# Fitting a nanobody to the strands of ThiS

How do you grip a surface made largely of short side chains and bare backbone? That is the problem at this site on ThiS, a thiamine biosynthesis protein. Its strands present alanines and a leucine beside a charged glutamate, with loops on either side, so a binder has to cover nonpolar surface without leaving polar groups stranded. All the structures and binding effects we will discuss are predicted by computation, not measured.

Here is the target: MNISVNGETREVAPGTALDTLVRTLTAAPSGVAAALNETVVPRAQWATTALSDGDRVEVLTAVQGG

And here is our starting nanobody: AVQLQASGGGFVQPGGSLRLSCAASGFTSVLSPYGWFRQAPGKEREFVSAIVVGIGITYYADSVKGRFTISRDNSKNTVYLQMNSLRAEDTATYYCARKKYAGYWNPGSESEYDVWGQGTQVTVSS

Numbering is sequential along each chain, with no antibody scheme. Every mutation is in the nanobody, and each variant is built on the running best and compared with it.

## 1. Ser29Ala + Tyr104Asp

We begin with Ser29Ala + Tyr104Asp, and predicted binding is essentially unchanged. In CDR1, alanine gives up the serine's hydrogen bond to target Glu58. In CDR3, the tyrosine hydrogen-bonds to target Thr26 and lies against Thr26, Thr61 and Val63, while aspartate only grazes Thr61. Either those contacts are worth little or the mutations offset each other. We keep the starting design.

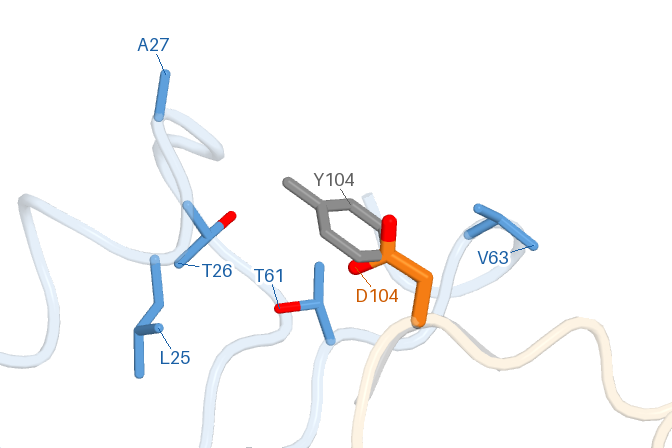
Tyr104Asp near target Thr26, Thr61 and Val63, with the old side chain gray, the new one orange and the target's residues blue. Only one of the repeated predictions is pictured each time, with dashes for its possible hydrogen bonds; the text follows the consensus of the predictions, so the two can differ.

## 2. Lys100Arg + Glu112Asp

With Lys100Arg + Glu112Asp, predicted binding is improved. Both CDR3 mutations preserve charge, and neither position has a lasting contact with the target before or after. The contacts don't explain the gain, and we cannot credit either mutation alone. Both enter the running best.

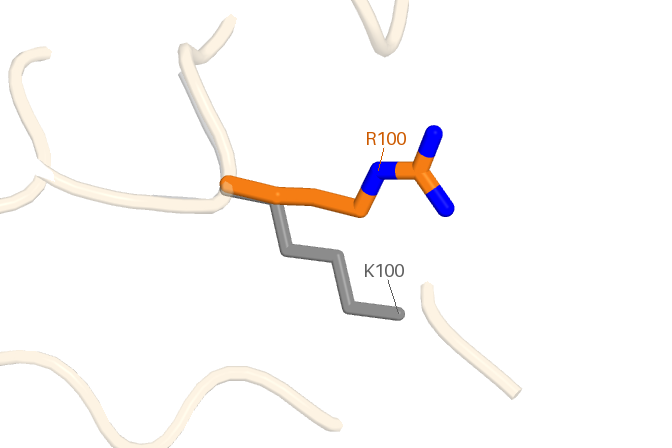
Lys100Arg, with no target residue near enough to draw.

## 3. Tyr104Glu

Tyr104Glu leaves predicted affinity about the same. The ring's packing and the hydrogen bond to target Thr26 disappear, and glutamate merely brushes target Thr61 and Val63. Since this mutation comes alone, we can infer more directly that the tyrosine adds less than its contacts suggest. The running best retains it.

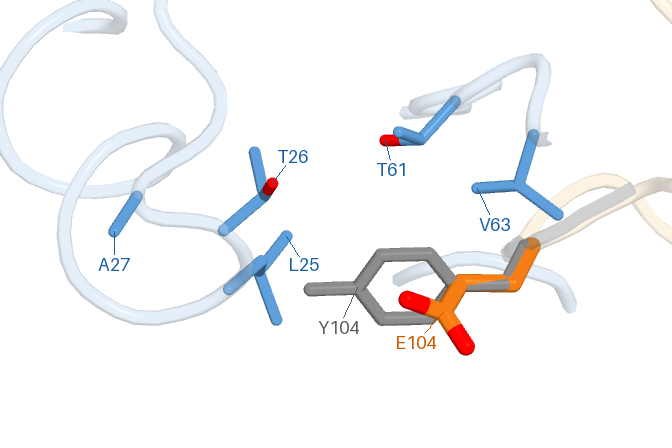
Tyr104Glu beside target Thr26, Thr61 and Val63.

## 4. Pro33Ile

Next is Pro33Ile, in CDR1, which is predicted to bind more weakly. Isoleucine rests against target Leu60, which proline scarcely reaches. But consider the neighbours: binder Val30 and Leu31 lose the backbone hydrogen bonds they make to target Glu58 in the running best, and Leu31 comes off Leu60. Proline's rigid ring may hold the loop in shape for those interactions, and it stays.

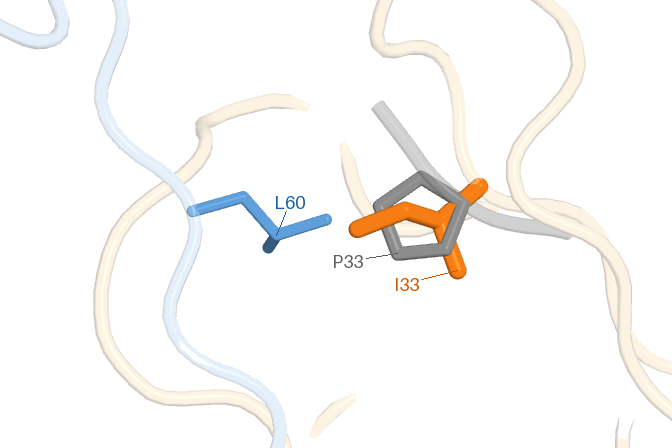
Pro33Ile next to target Leu60.

## 5. Leu31Ile + Ala102Gln

For Leu31Ile + Ala102Gln, predicted affinity is lower. Binder Leu31 covers target Ala33, Ala34, Ala35, Glu58 and Leu60. Isoleucine, which branches nearer the backbone, loses Leu60 and the backbone hydrogen bond to Glu58. In CDR3, glutamine keeps the alanine's contact with Leu60 and also reaches Glu58.

Elsewhere, binder Lys99 gains contact with Leu60, but Val30 loses its backbone bond to Glu58, Ile55 leaves target Val40, and Tyr101 leaves target Asn6. The whole fit seems to shift, and either mutation could be responsible. We take neither forward.

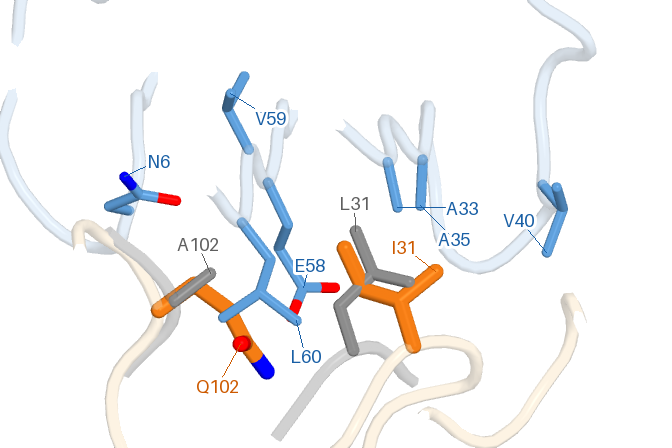
Leu31Ile + Ala102Gln among target Ala33, Ala35, Glu58 and Leu60.

## 6. Val53Pro

Val53Pro, in CDR2, is predicted to bind more tightly. Neither residue touches the target consistently, so the contacts offer no explanation. Proline restricts the backbone and might steady the loop that presents binder Val52 and Ile55 to target Leu60 and Val40. This becomes the running best.

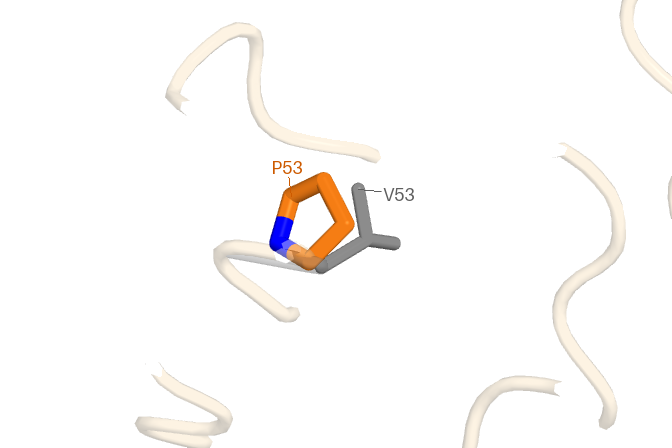
Val53Pro, with no target residue within drawing distance.

## 7. Val30Lys + Ala102Thr

With Val30Lys + Ala102Thr, predicted binding is reduced. You might expect lysine to pair with target Glu38, yet it hardly meets the residue that valine lies against. Threonine trades the alanine's contact with target Leu60 for contact with Glu58 and a hydrogen bond to target Asn6. Meanwhile, binder Leu31 loses its backbone bond to Glu58, and Tyr101 lifts off target Asn6 and Gly7. The new polar contact apparently cannot repay these losses, and both mutations are dropped.

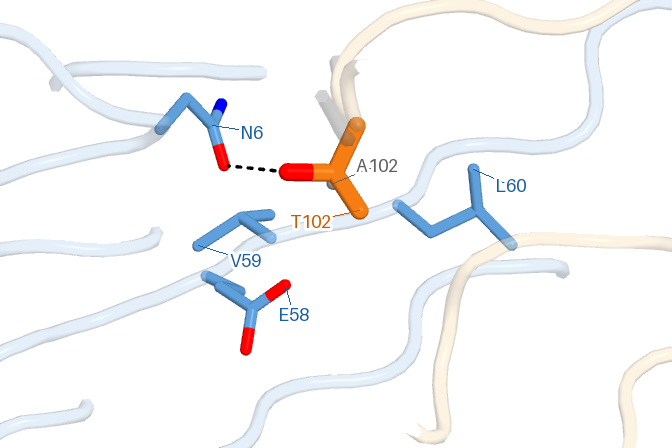
Ala102Thr with target Asn6, Glu58, Val59 and Leu60.

## 8. Ser29Gly

Ser29Gly gives higher predicted affinity. The serine's hydrogen bond to target Glu58 goes, leaving only a glancing contact, so the gain presumably lies elsewhere. Glycine permits backbone angles that are difficult for serine or alanine, which may let CDR1 settle more comfortably. We carry it forward.

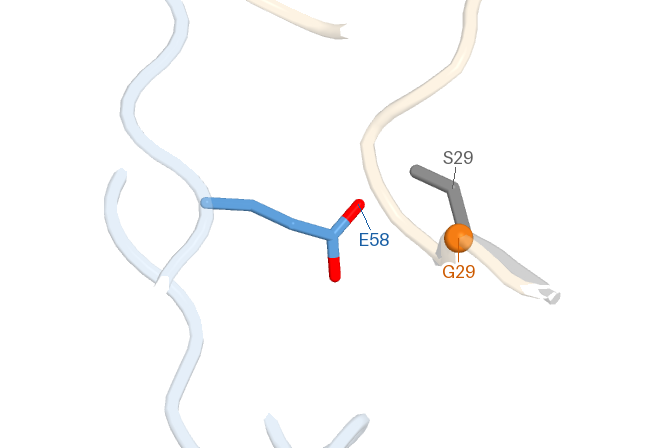
Ser29Gly beside target Glu58.

## 9. Trp105His

Turning to Trp105His in CDR3, we find that predicted binding is weaker. Histidine preserves the backbone hydrogen bonds with target Thr61 and Val63 and still meets target Leu60, but no longer covers Ala62. Binder Pro33 also loses contact with Leu60, and Tyr104 parts from target Thr26. Tryptophan's broader, more hydrophobic ring probably helps seat the surrounding residues, and we keep it.

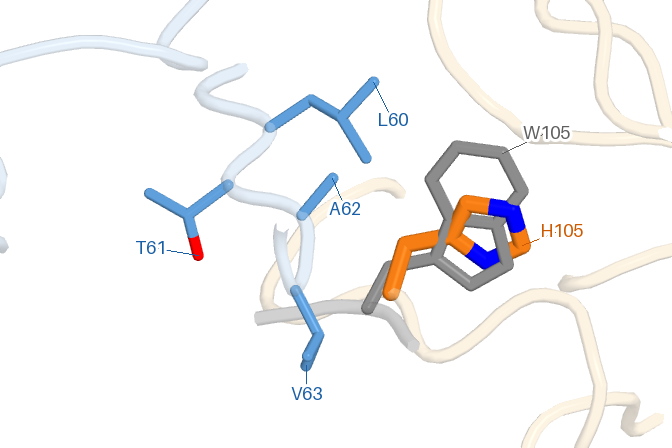
Trp105His along target Leu60, Thr61, Ala62 and Val63.

## 10. Gly29Ser + Pro107Tyr

Gly29Ser + Pro107Tyr is predicted to bind far more weakly. Serine recovers its hydrogen bond to target Glu58. Tyrosine lies against target Gln64 and hydrogen-bonds to it, where proline only skims Val63 and Gln64, although binder Tyr104 loses its packing against target Thr26.

So added hydrogen bonds guarantee nothing. This variant undoes a favorable glycine and removes a proline that may brace CDR3, and we cannot apportion the loss. The running best stands.

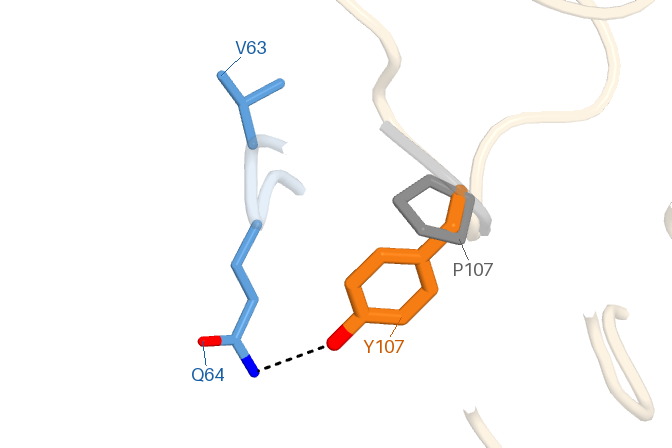
Pro107Tyr near target Val63 and Gln64.

## 11. Gly103Asn

For Gly103Asn, predicted binding is reduced. Both residues form backbone hydrogen bonds with the main chain of target Val59 and Thr61, so the contacts don't account for the difference. Perhaps a side chain strains CDR3 where it runs so close to the target strand. Glycine stays.

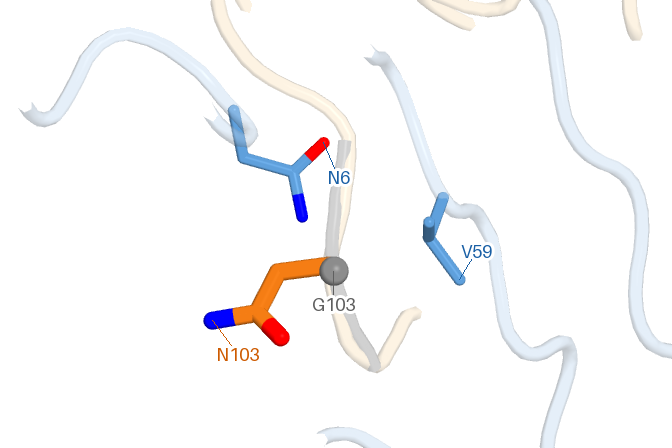
Gly103Asn with target Asn6 and Val59.

## 12. Gly54Lys

Gly54Lys, in CDR2, lowers predicted affinity. Lysine lies against target Val40, which glycine only brushes, and no lost contact explains the result. The loop may need glycine's freedom, or a charge may be unwelcome beside a nonpolar valine. We set this variant aside.

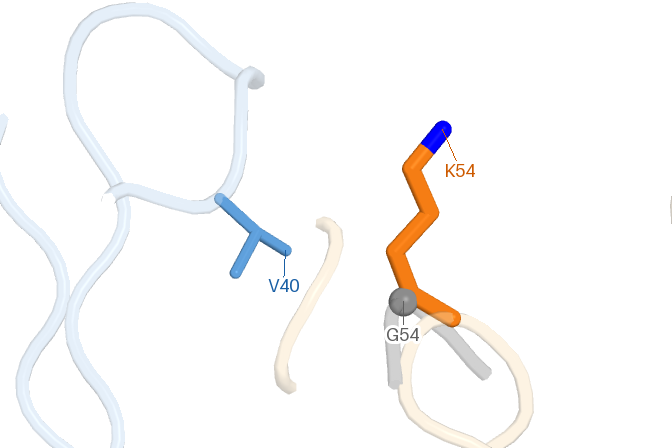
Gly54Lys next to target Val40.

## 13. Tyr101Trp

With Tyr101Trp, predicted binding is more or less unchanged. Either ring in this CDR3 position sits against target Asn6 and Gly7. That suggests an aromatic face serves this small loop, with no reward for extra size. The running best keeps tyrosine.

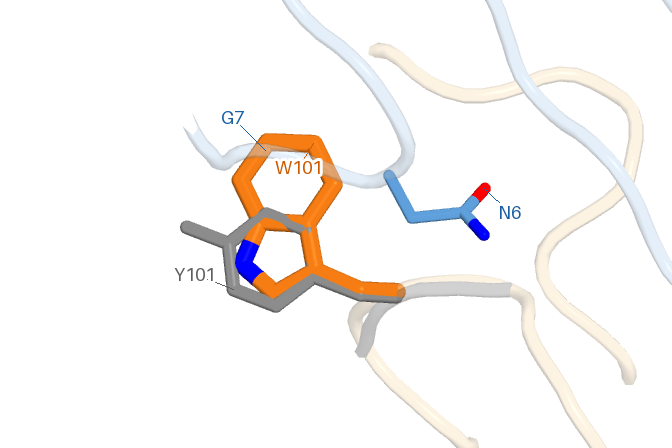
Tyr101Trp against target Asn6 and Gly7.

## 14. Val52Met

Now Val52Met, where predicted binding is weaker. Valine contacts only target Leu60, whereas the longer methionine extends to target Gly31, Val32 and Ala62 as well, and binder Pro53 now meets Leu60. In exchange, binder Ile55 leaves target Val40, Tyr101 leaves target Asn6, and Tyr104 loses its hydrogen bond to target Thr26. The added bulk may pry other parts of the interface away, and valine remains.

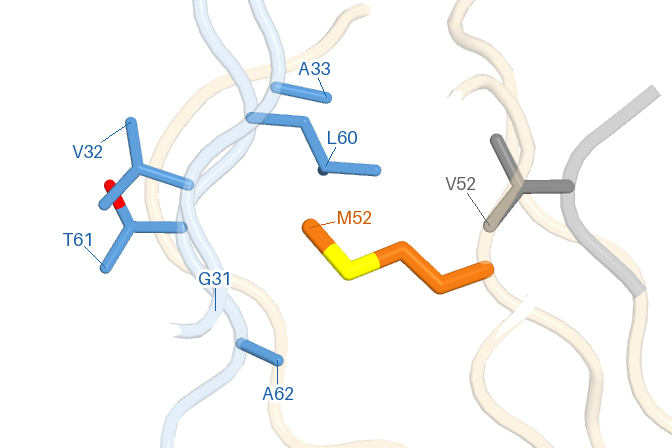
Val52Met among target Gly31, Val32, Leu60 and Ala62.

## 15. Val30Tyr + Trp105Arg

For Val30Tyr + Trp105Arg, predicted binding is greatly reduced. The complex cannot be modelled reliably, so we have no new contacts to read. Tyrosine puts a large ring where valine meets target Glu38, and arginine puts a charge where tryptophan covers target Leu60 and Ala62. Either could plausibly spoil the fit, and neither is kept.

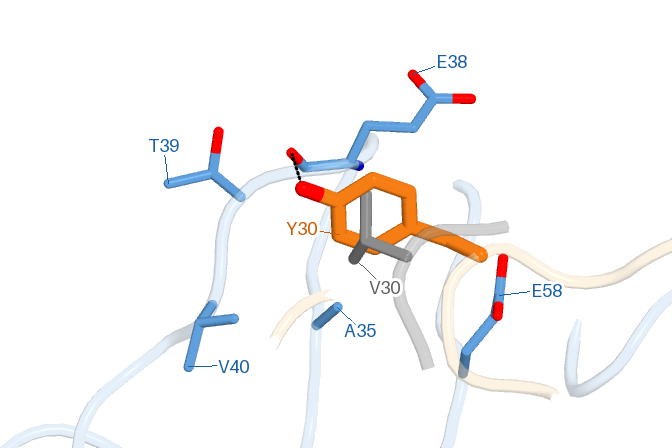
Val30Tyr near target Glu38, Val40 and Glu58.

## 16. Leu31Tyr

With Leu31Tyr, predicted affinity is much lower. Leucine nestles between the target's run of alanines, Glu58 and Leu60, while the tyrosine variant has no trustworthy bound arrangement. A long, rigid ring with a polar tip is probably too much for that space. We keep leucine.

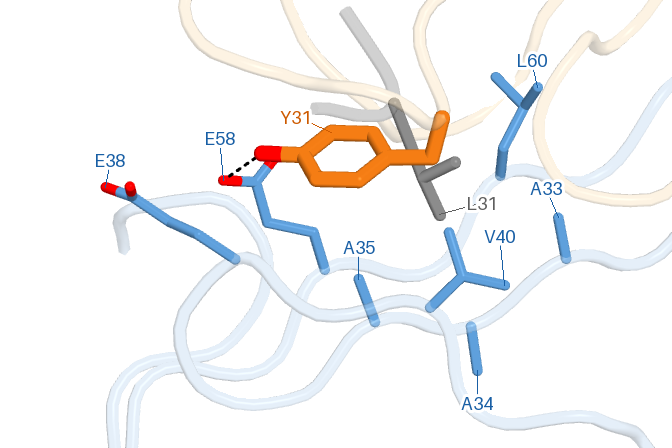
Leu31Tyr with target Ala33, Ala34, Ala35, Glu58 and Leu60.

## What this target wants

The overall best carries Ser29Gly + Val53Pro + Lys100Arg + Glu112Asp, and its predicted binding is far stronger than that of the starting design.

Its sequence is: AVQLQASGGGFVQPGGSLRLSCAASGFTGVLSPYGWFRQAPGKEREFVSAIVPGIGITYYADSVKGRFTISRDNSKNTVYLQMNSLRAEDTATYYCARKRYAGYWNPGSESDYDVWGQGTQVTVSS

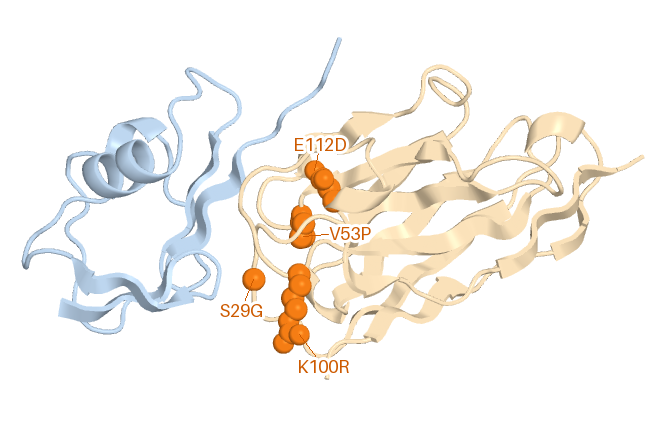
The whole final complex, with the target pale blue, the binder pale orange and the side chains that differ from the start as orange spheres.

The interface is modelled with confidence, yet none of the retained mutations makes a substantial target contact. They may work by shaping the loops.

The predictions favor nonpolar cover for target Leu60, supplied by binder Leu31, Pro33, Val52, Ala102 and Trp105. They also favor backbone hydrogen bonds, from binder Val30 and Leu31 to target Glu58, and from binder Gly103 and Trp105 to target Val59, Thr61 and Val63.

In the binder, that means leucine at 31, proline at 33, compact valine at 52, broad tryptophan at 105, and glycine at 29, 54 and 103. Val30, Ala102 and Pro107 also look worth keeping, though they change only in paired mutations. There is more latitude at 101, which accepts another aromatic ring, and at 104, which tolerates an acid. Above all, the predictions argue against adding bulk around target Leu60, or buying a local contact at the expense of the backbone pairing around it.